Q: The target is a nucleotide-binding universal stress protein of the UspA family, from Bacillaceae.

Target sequence: MKKKYLVPVDGSDHSLRALEYAIEHAKETGSGILLVHVQPEYNTHNIRRFITKEQIKEYQQEMAEEAFRATEPLLAQSDVPAEKVMLTGIASDEICRLARTEKVKGIIMGSRGLGRVKGSVLGSISYSVLHTADVPVTVVP

Starting nanobody: QLQLVESGGGLVQAGGSMRLSCAASRNIDNYIYGWHRQAPGKQRELVAKIVHKFTDYADSVKGRFTISRDNTKNTVYLQMNSLKVEDTAVYYCAAVMMDTYARYWGQGTQVTVSS

Here is the predicted structure of the unmutated complex.
């Protein structure tokens, strides 16, 4: 089985720059890429007062599809094999769990995402992944 | 601190049409939007709601009202057709943030339907 780099994506410019870096690195090492998108768990009592479980799932799926679609121009320019996985949960937890179960070479991610904190060098997700992961983590500015 | 500003209200004859607008001060993707109305002496009621592409309507307005949104303008609309005198009310835009459940209200806009 060809080893892979795990690349979290959310459609932000930061995540796409991280993917571009990961594609170059994967070419040099003969590696694949595992793209992951993590949606928050919205299936709570308060949200279900407004929308159904089925509508939550459809919303999450469409957001994931949008994030993956943003990656297509970069992926089309290379022969690097890429797989896509959508997960639901706490992003840093799910990213680190997937990295472990897939035995990835490392995680390559942007320094920030769509929900960046003002004045922060790192977003909350990248900060948490750096503290939790048991594989190498590369943070791309 | 989301700010909501309604516009488009006024006086209209029964059978007529009117479009209300609700301009949001920032990106509207992660919110559940609703139009509510309050007639004189009555409690405020939900008229229509939209989250993502999913819409729902009060029975009294189904087939006559349409909620929609334009994310490029951060604006939510209520198209009101076949207006009746009983649609007379102050119409409020409301937003609920999906993550925190924080609720925000506009100031309201008067819709008056004359016979």
């Amino acid at each position: 089985m060809k080893k892979k780099y795990l690349v979290p994506v959310d459609g932000s410019d930061h995540s796409l720059r991280a993917l571009e870096y990961a594609i170059e690195h994967a070419k040099e090492t003969g590696s694949g890429i595992l793209l992951v998108h993590v949606q928050p768990e919205y299936n709570t009592h308060n949200i279900r007062r407004f929308i159904t479980k089925e509508q939550i799932k459809e919303y999450q799926q469409e957001m994931a599809e949008e994030a993956f679609r943003a990656t297509e121009p970069l992926l089309a320019q290379s022969d690097v094999p890429a797989e896509k996985v959508m997960l639901t949960g706490i992003a840093s937890d799910e990213i680190c769990r997937l990295a472990r179960t897939e035995k990835v070479k490392g995680i390559i991610m942007g320094s920030r995402g769509l929900g960046r904190v003002k004045g922060s060098v790192l977003g909350s997700i990248s900060y948490s992944v750096l503290h939790t992961a048991d594989v190498p983590v590369t943070v791309v500015p | 601190q989301l700010q909501l500003v309604e516009s488009g209200g006024g006086l209209v004859q029964a059978g007529g049409s009117m479009r209300l607008s609700c301009a949001a001060s920032r990106n509207i993707d992660n919110y559940i939007y609703g139009w509510h109305r309050q007639a004189p002496g009555k409690q405020r009621e939900l008229v229509a709601k939209i989250v993502h592409k999913f819409t729902d309507y009060a029975d009294s307005v189904k087939g006559r009202f349409t909620i929609s949104r334009d994310n490029t303008k951060n604006t939510v609309y209520l198209q009101m057709n076949s207006l009746k005198v009983e649609d007379t009310a102050v119409y409020y835009c409301a937003a609920v943030m999906m993550d925190t459940y924080a609720r925000y209200w506009g100031q309201g806009t008067q819709v008056t339907v004359s016979s």

A: The structures here are computed, so every effect on binding is a prediction rather than a measurement.

Q: Numbering each chain sequentially, what does M98→L in the nanobody's CDR3 do?

A: The variant ranks worse, so the start is kept. Neither design can be placed reliably on the target, leaving no contacts to explain the difference.

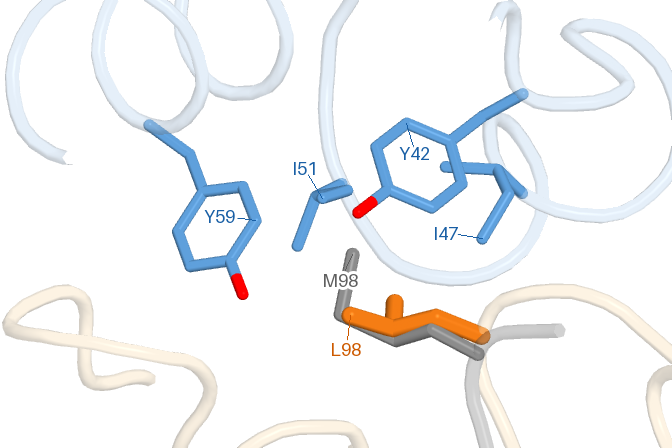
M98→L near target Y42, I47, I51 and Y59, with the old side chain gray, the new one orange and target residues blue. Throughout, dashed lines are the polar contacts of just the one model drawn; the discussion ignores those that don't recur across predictions.

Q: What about H52→N in CDR2, with D99→F and Y101→L in CDR3?

A: Predicted affinity falls, and the start stays. The binding arrangement is still uncertain, and no single substitution can be blamed.

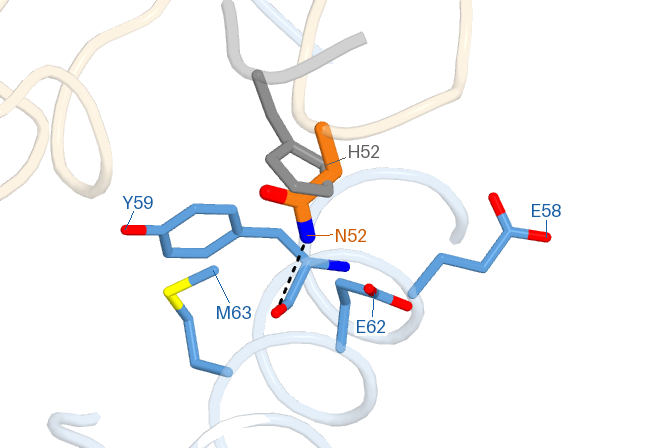
H52→N beside target E58, Y59, E62 and M63.

Q: And K53→G in CDR2 with V96→L in CDR3?

A: This pair also ranks worse than the start and is dropped, again without a dependable structure to interpret.

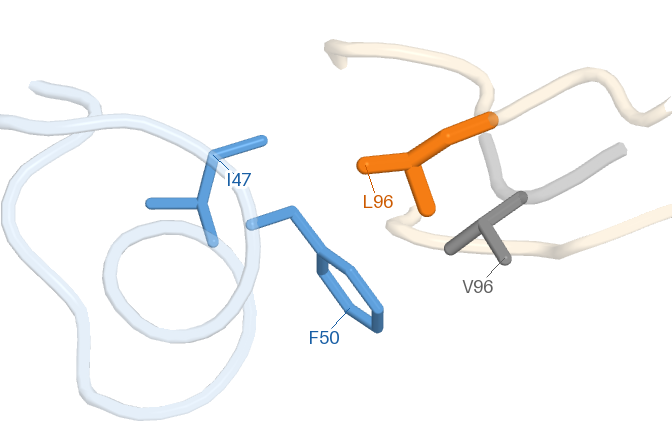
V96→L near target I47 and F50.

Q: How do Y101→D and R103→L, both in CDR3, fare?

A: Predicted affinity rises sharply, making this the best design so far. The nanobody now takes a well-defined position. Its D101 hydrogen-bonds to target T44 and the backbone of H45, N46 and I47, while its L103 rests against target N46 and F50. Aspartate suits the exposed backbone NH groups at the start of a helix, and leucine suits an aromatic neighbor, so either or both may be responsible.

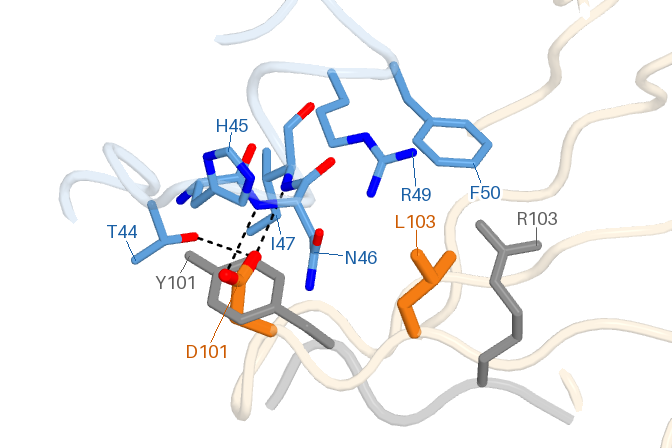
Y101→D and R103→L with target T44, H45, N46, I47 and F50.

Q: On that background, what does H52→F do?

A: It is expected to reduce affinity, so histidine stays. Binder H52 touches target Y59 and M63 and hydrogen-bonds to E66. Phenylalanine meets Y59 and E62 but cannot form that bond, a likely cost. Binder V51 and F54 also lose contact with target Y59.

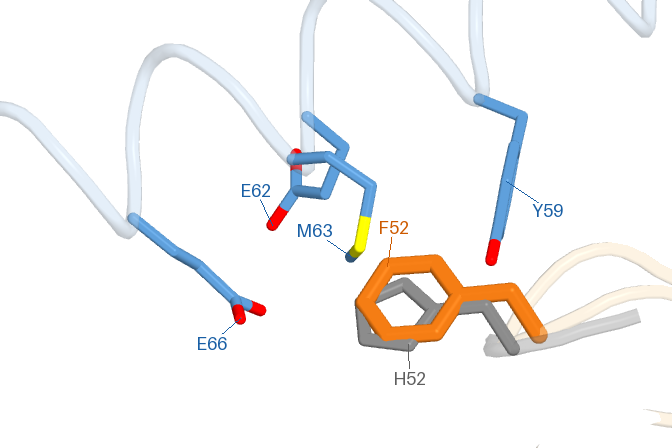
H52→F among target Y59, E62, M63 and E66.

Q: What happens with D56→N in CDR2 plus V96→T?

A: Predicted affinity is about unchanged, and neither is kept. Binder residue 56 trades a hydrogen bond to target Q55 for contact with F50. Binder V96 touches target N46, I47 and F50, whereas threonine keeps only N46. The nanobody shifts, with gains and losses elsewhere that may cancel out.

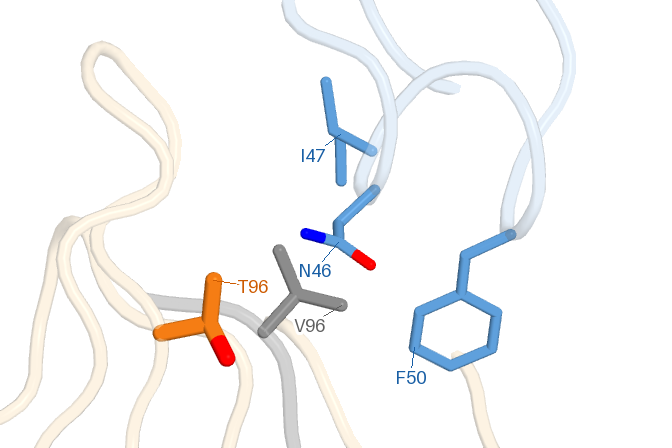
V96→T beside target N46, I47 and F50.

Q: And F54→L alone, in CDR2?

A: The variant is predicted to bind better and becomes the best design so far. Leucine keeps phenylalanine's contacts with target E58 and Y59 but leaves E62. Binder K53 switches its salt bridge from target E62 to E66, binder H52 settles against E66, and framework L46 reaches target F50. A smaller side chain may let its neighbors fit more comfortably.

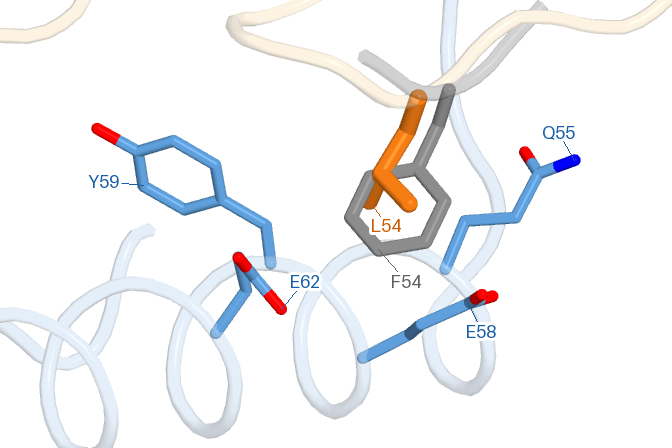
F54→L with target Q55, E58, Y59 and E62.

Q: What about D29→I and Y33→V in CDR1, together with M98→L?

A: They rank about the same and are not carried forward. Binder residue 29 has no lasting target contact in either form, and residue 33 loses only a glancing touch on target F50. Binder L98 adds target I47 to methionine's Y42 and Y59 contacts, with no evident net benefit.

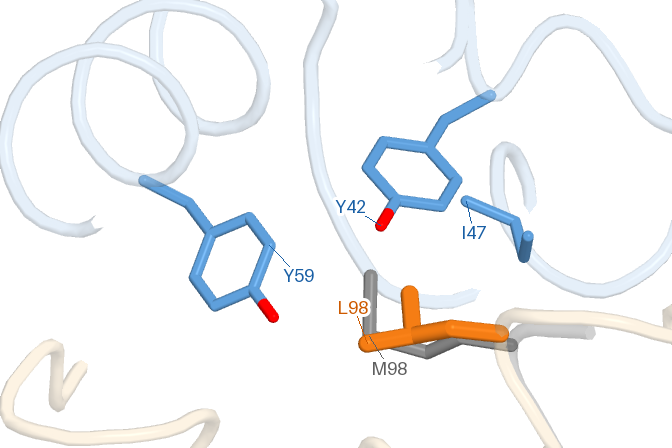
M98→L near target Y42, I47 and Y59.

Q: What does V96→Y do?

A: Predicted affinity falls steeply, so valine stays. It nestles against target N46, I47 and F50, whereas with tyrosine the nanobody has no reliable placement. The large ring probably does not fit.

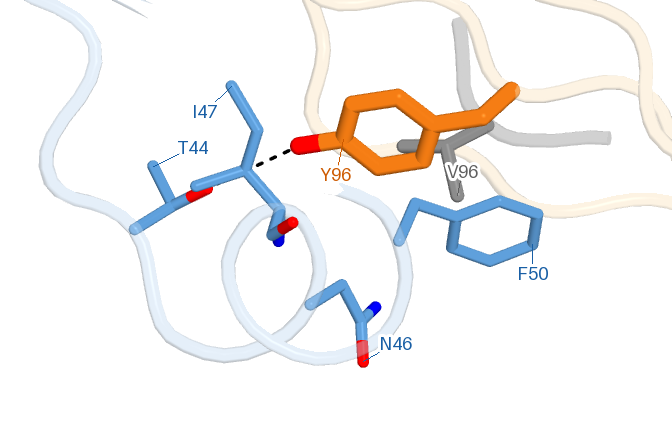
V96→Y with target T44, N46, I47 and F50.

Q: How about Y33→V and M98→L with K49→V in CDR2?

A: The combination is expected to enhance affinity, and all three enter the best design so far. Binder V49 gives up lysine's hydrogen bonds to target Q55 and the F50 backbone but still lies against F50 and I51. Binder residue 33 still grazes target F50, and residue 98 still meets target Y42 and Y59. Valine may avoid the cost of burying a charge on a hydrophobic patch, though no variant isolates K49→V.

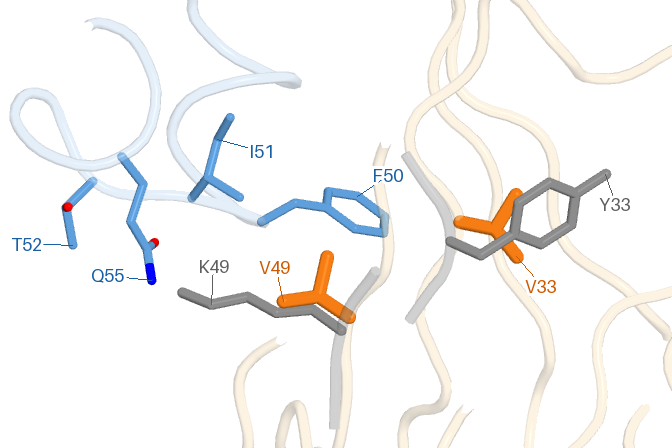
K49→V and Y33→V near target F50, I51, T52 and Q55.

Q: What follows from V49→I with L103→E?

A: This variant ranks worse and is set aside. Both binder positions lose target F50, while I49 keeps target I51 and E103 keeps target N46. The glutamate gains a salt bridge to target R49, which apparently cannot make up for the lost hydrophobic contact.

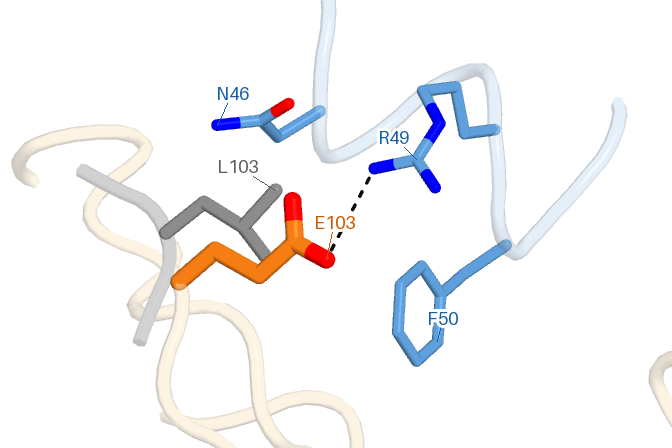
L103→E beside target N46, R49 and F50.

Q: And V51→F in CDR2, with D56→N and D101→N?

A: Predicted affinity falls, so none is kept. Binder F51 still touches target Y59, and binder N56 still bonds to target Q55. Binder N101 keeps target T44 but loses aspartate's bonds to the H45, N46 and I47 backbone. That is a plausible cause, although binder H52 also loses target E66, and binder V49 loses target I51.

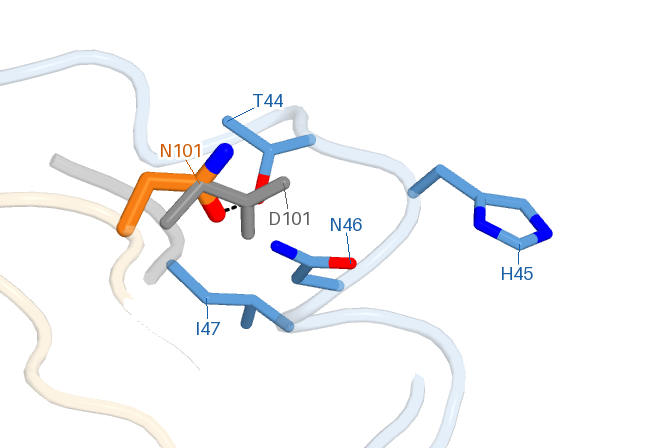
D101→N with target T44, H45, N46 and I47.

Q: What do V49→K and L54→F do together?

A: They are predicted to bind far worse, so V49 and L54 remain. Lysine regains its hydrogen bonds to target Q55 and the F50 backbone but loses I51. Phenylalanine touches target E58, Y59 and E62, where leucine now meets Q55 and E58. These contacts alone do not explain so large a drop.

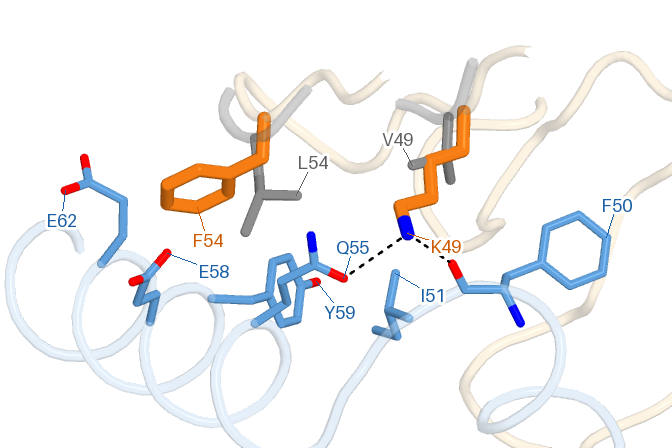
V49→K and L54→F with target F50, I51, Q55, E58, Y59 and E62.

Q: How does G34→A in CDR1 fare alongside L54→Y and D101→G?

A: The variant ranks far worse and is dropped. Binder A34 sits more fully against target F50, and binder Y54 adds target Y59 and a hydrogen bond to E58. Binder G101, however, retains only its backbone bond to target N46. Losing the aspartate probably matters, though binder L46 and V49 also come away from target F50.

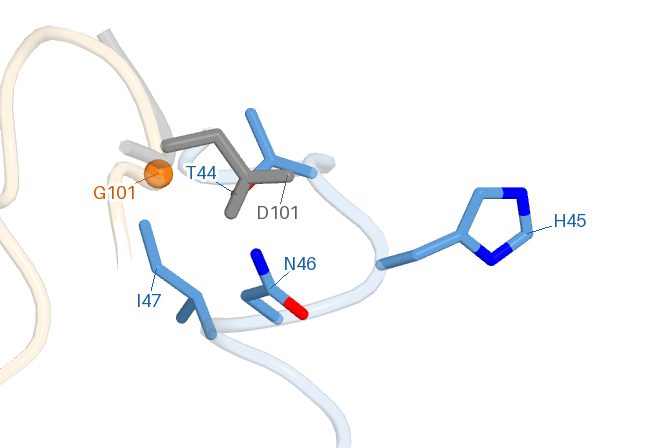
D101→G beside target T44, H45, N46 and I47.

Q: What about I32→A in CDR1 with D101→Y?

A: The pair is expected to reduce affinity greatly and is not kept. Binder I32 normally covers target I47, F50 and I51, while binder D101 bonds to the start of that helix. With both replaced, the nanobody's placement becomes uncertain, and their effects cannot be separated.

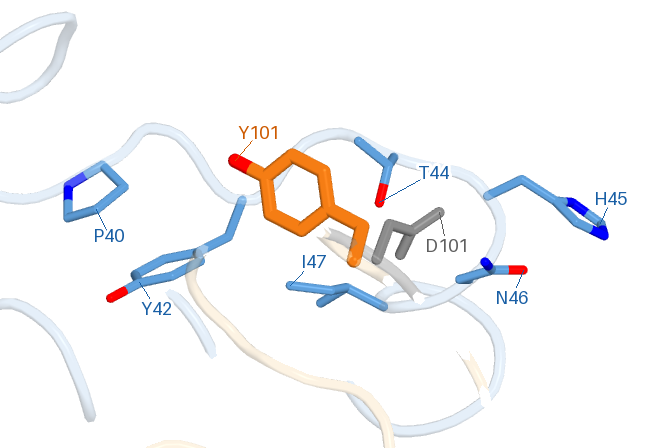
D101→Y near target Y42, T44, H45, N46 and I47.

Q: And H52→L with L98→F?

A: Predicted affinity falls a long way, leaving the best design so far unchanged. Binder F98 adds contacts with target I47 and I51. Binder L52 keeps target Y59 and M63 but loses the hydrogen bond to E66, and binder K53 loses its salt bridge there too. Leaving that glutamate without these partners may outweigh the added packing.

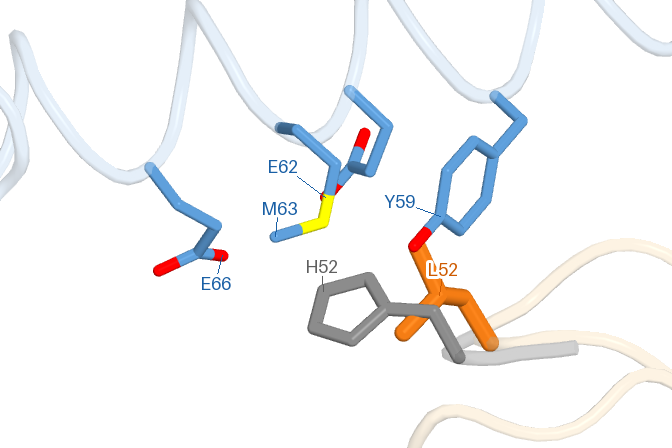
H52→L among target Y59, E62, M63 and E66.

Q: What happens with H52→M and K53→N?

A: This variant is predicted to bind far worse, so neither carries forward. Methionine keeps target Y59 and M63 but loses E66. Asparagine makes no stable contact, whereas lysine forms salt bridges with target E62 and E66. This acidic stretch appears to want a hydrogen-bond donor and a positive charge within reach.

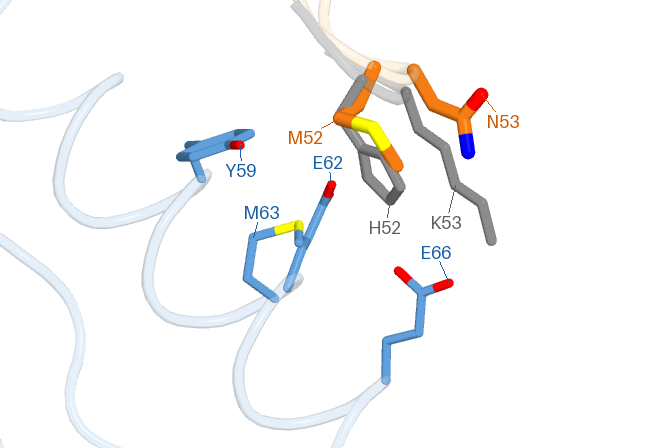
H52→M and K53→N with target Y59, E62, M63 and E66.

Q: How do H52→L, L54→F and L98→M fare?

A: Together they rank worse and are not adopted. Binder residues 52 and 53 again lose target E66, which may contribute. Binder F54 keeps target E58 but not Q55, and binder V49 loses target I51, while binder M98 adds target I47. The blame cannot be pinned on one substitution.

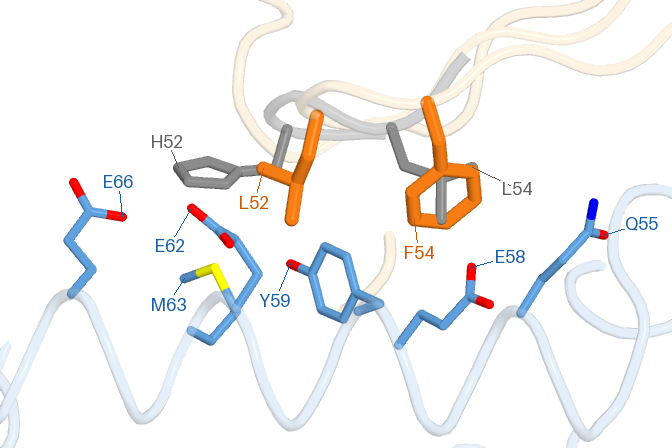
H52→L and L54→F with target Q55, E58, Y59, E62, M63 and E66.

Q: Which design is best overall?

A: The one carrying Y33→V, K49→V, F54→L, M98→L, Y101→D and R103→L. It is predicted to bind far better than the start, with a confidently modeled interface.

Its sequence: QLQLVESGGGLVQAGGSMRLSCAASRNIDNYIVGWHRQAPGKQRELVAVIVHKLTDYADSVKGRFTISRDNTKNTVYLQMNSLKVEDTAVYYCAAVMLDTDALYWGQGTQVTVSS

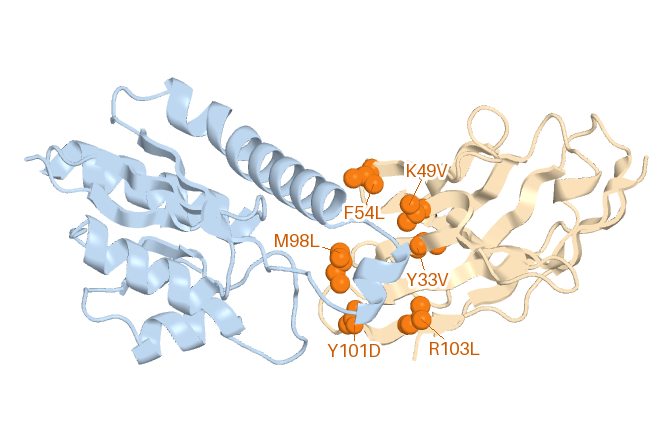
The whole final complex, with the target pale blue, the binder pale orange and side chains that differ from the start as orange spheres.

Q: What does this target want from a binder?

A: The predictions favor a hydrophobic center flanked by polar anchors. Binder I32, V49, V96 and L103 gather around target F50, supported by binder H36, L46 and A94, while binder V51 and L98 meet target Y59. On one side, an aspartate at binder position 101 caps the target helix beginning at H45. On the other, binder H52 donates a hydrogen bond to target E66, and binder K53 pairs with target E62 and E66. Between them, binder L54 and D56 engage target Q55, with leucine preferred over phenylalanine at 54.

The predictions disfavor a bulky ring at binder position 96 and purely hydrophobic replacements for H52. Judging from combined substitutions, they also disfavor replacing D101 or K53, or putting charges at binder positions 49 and 103, next to target F50.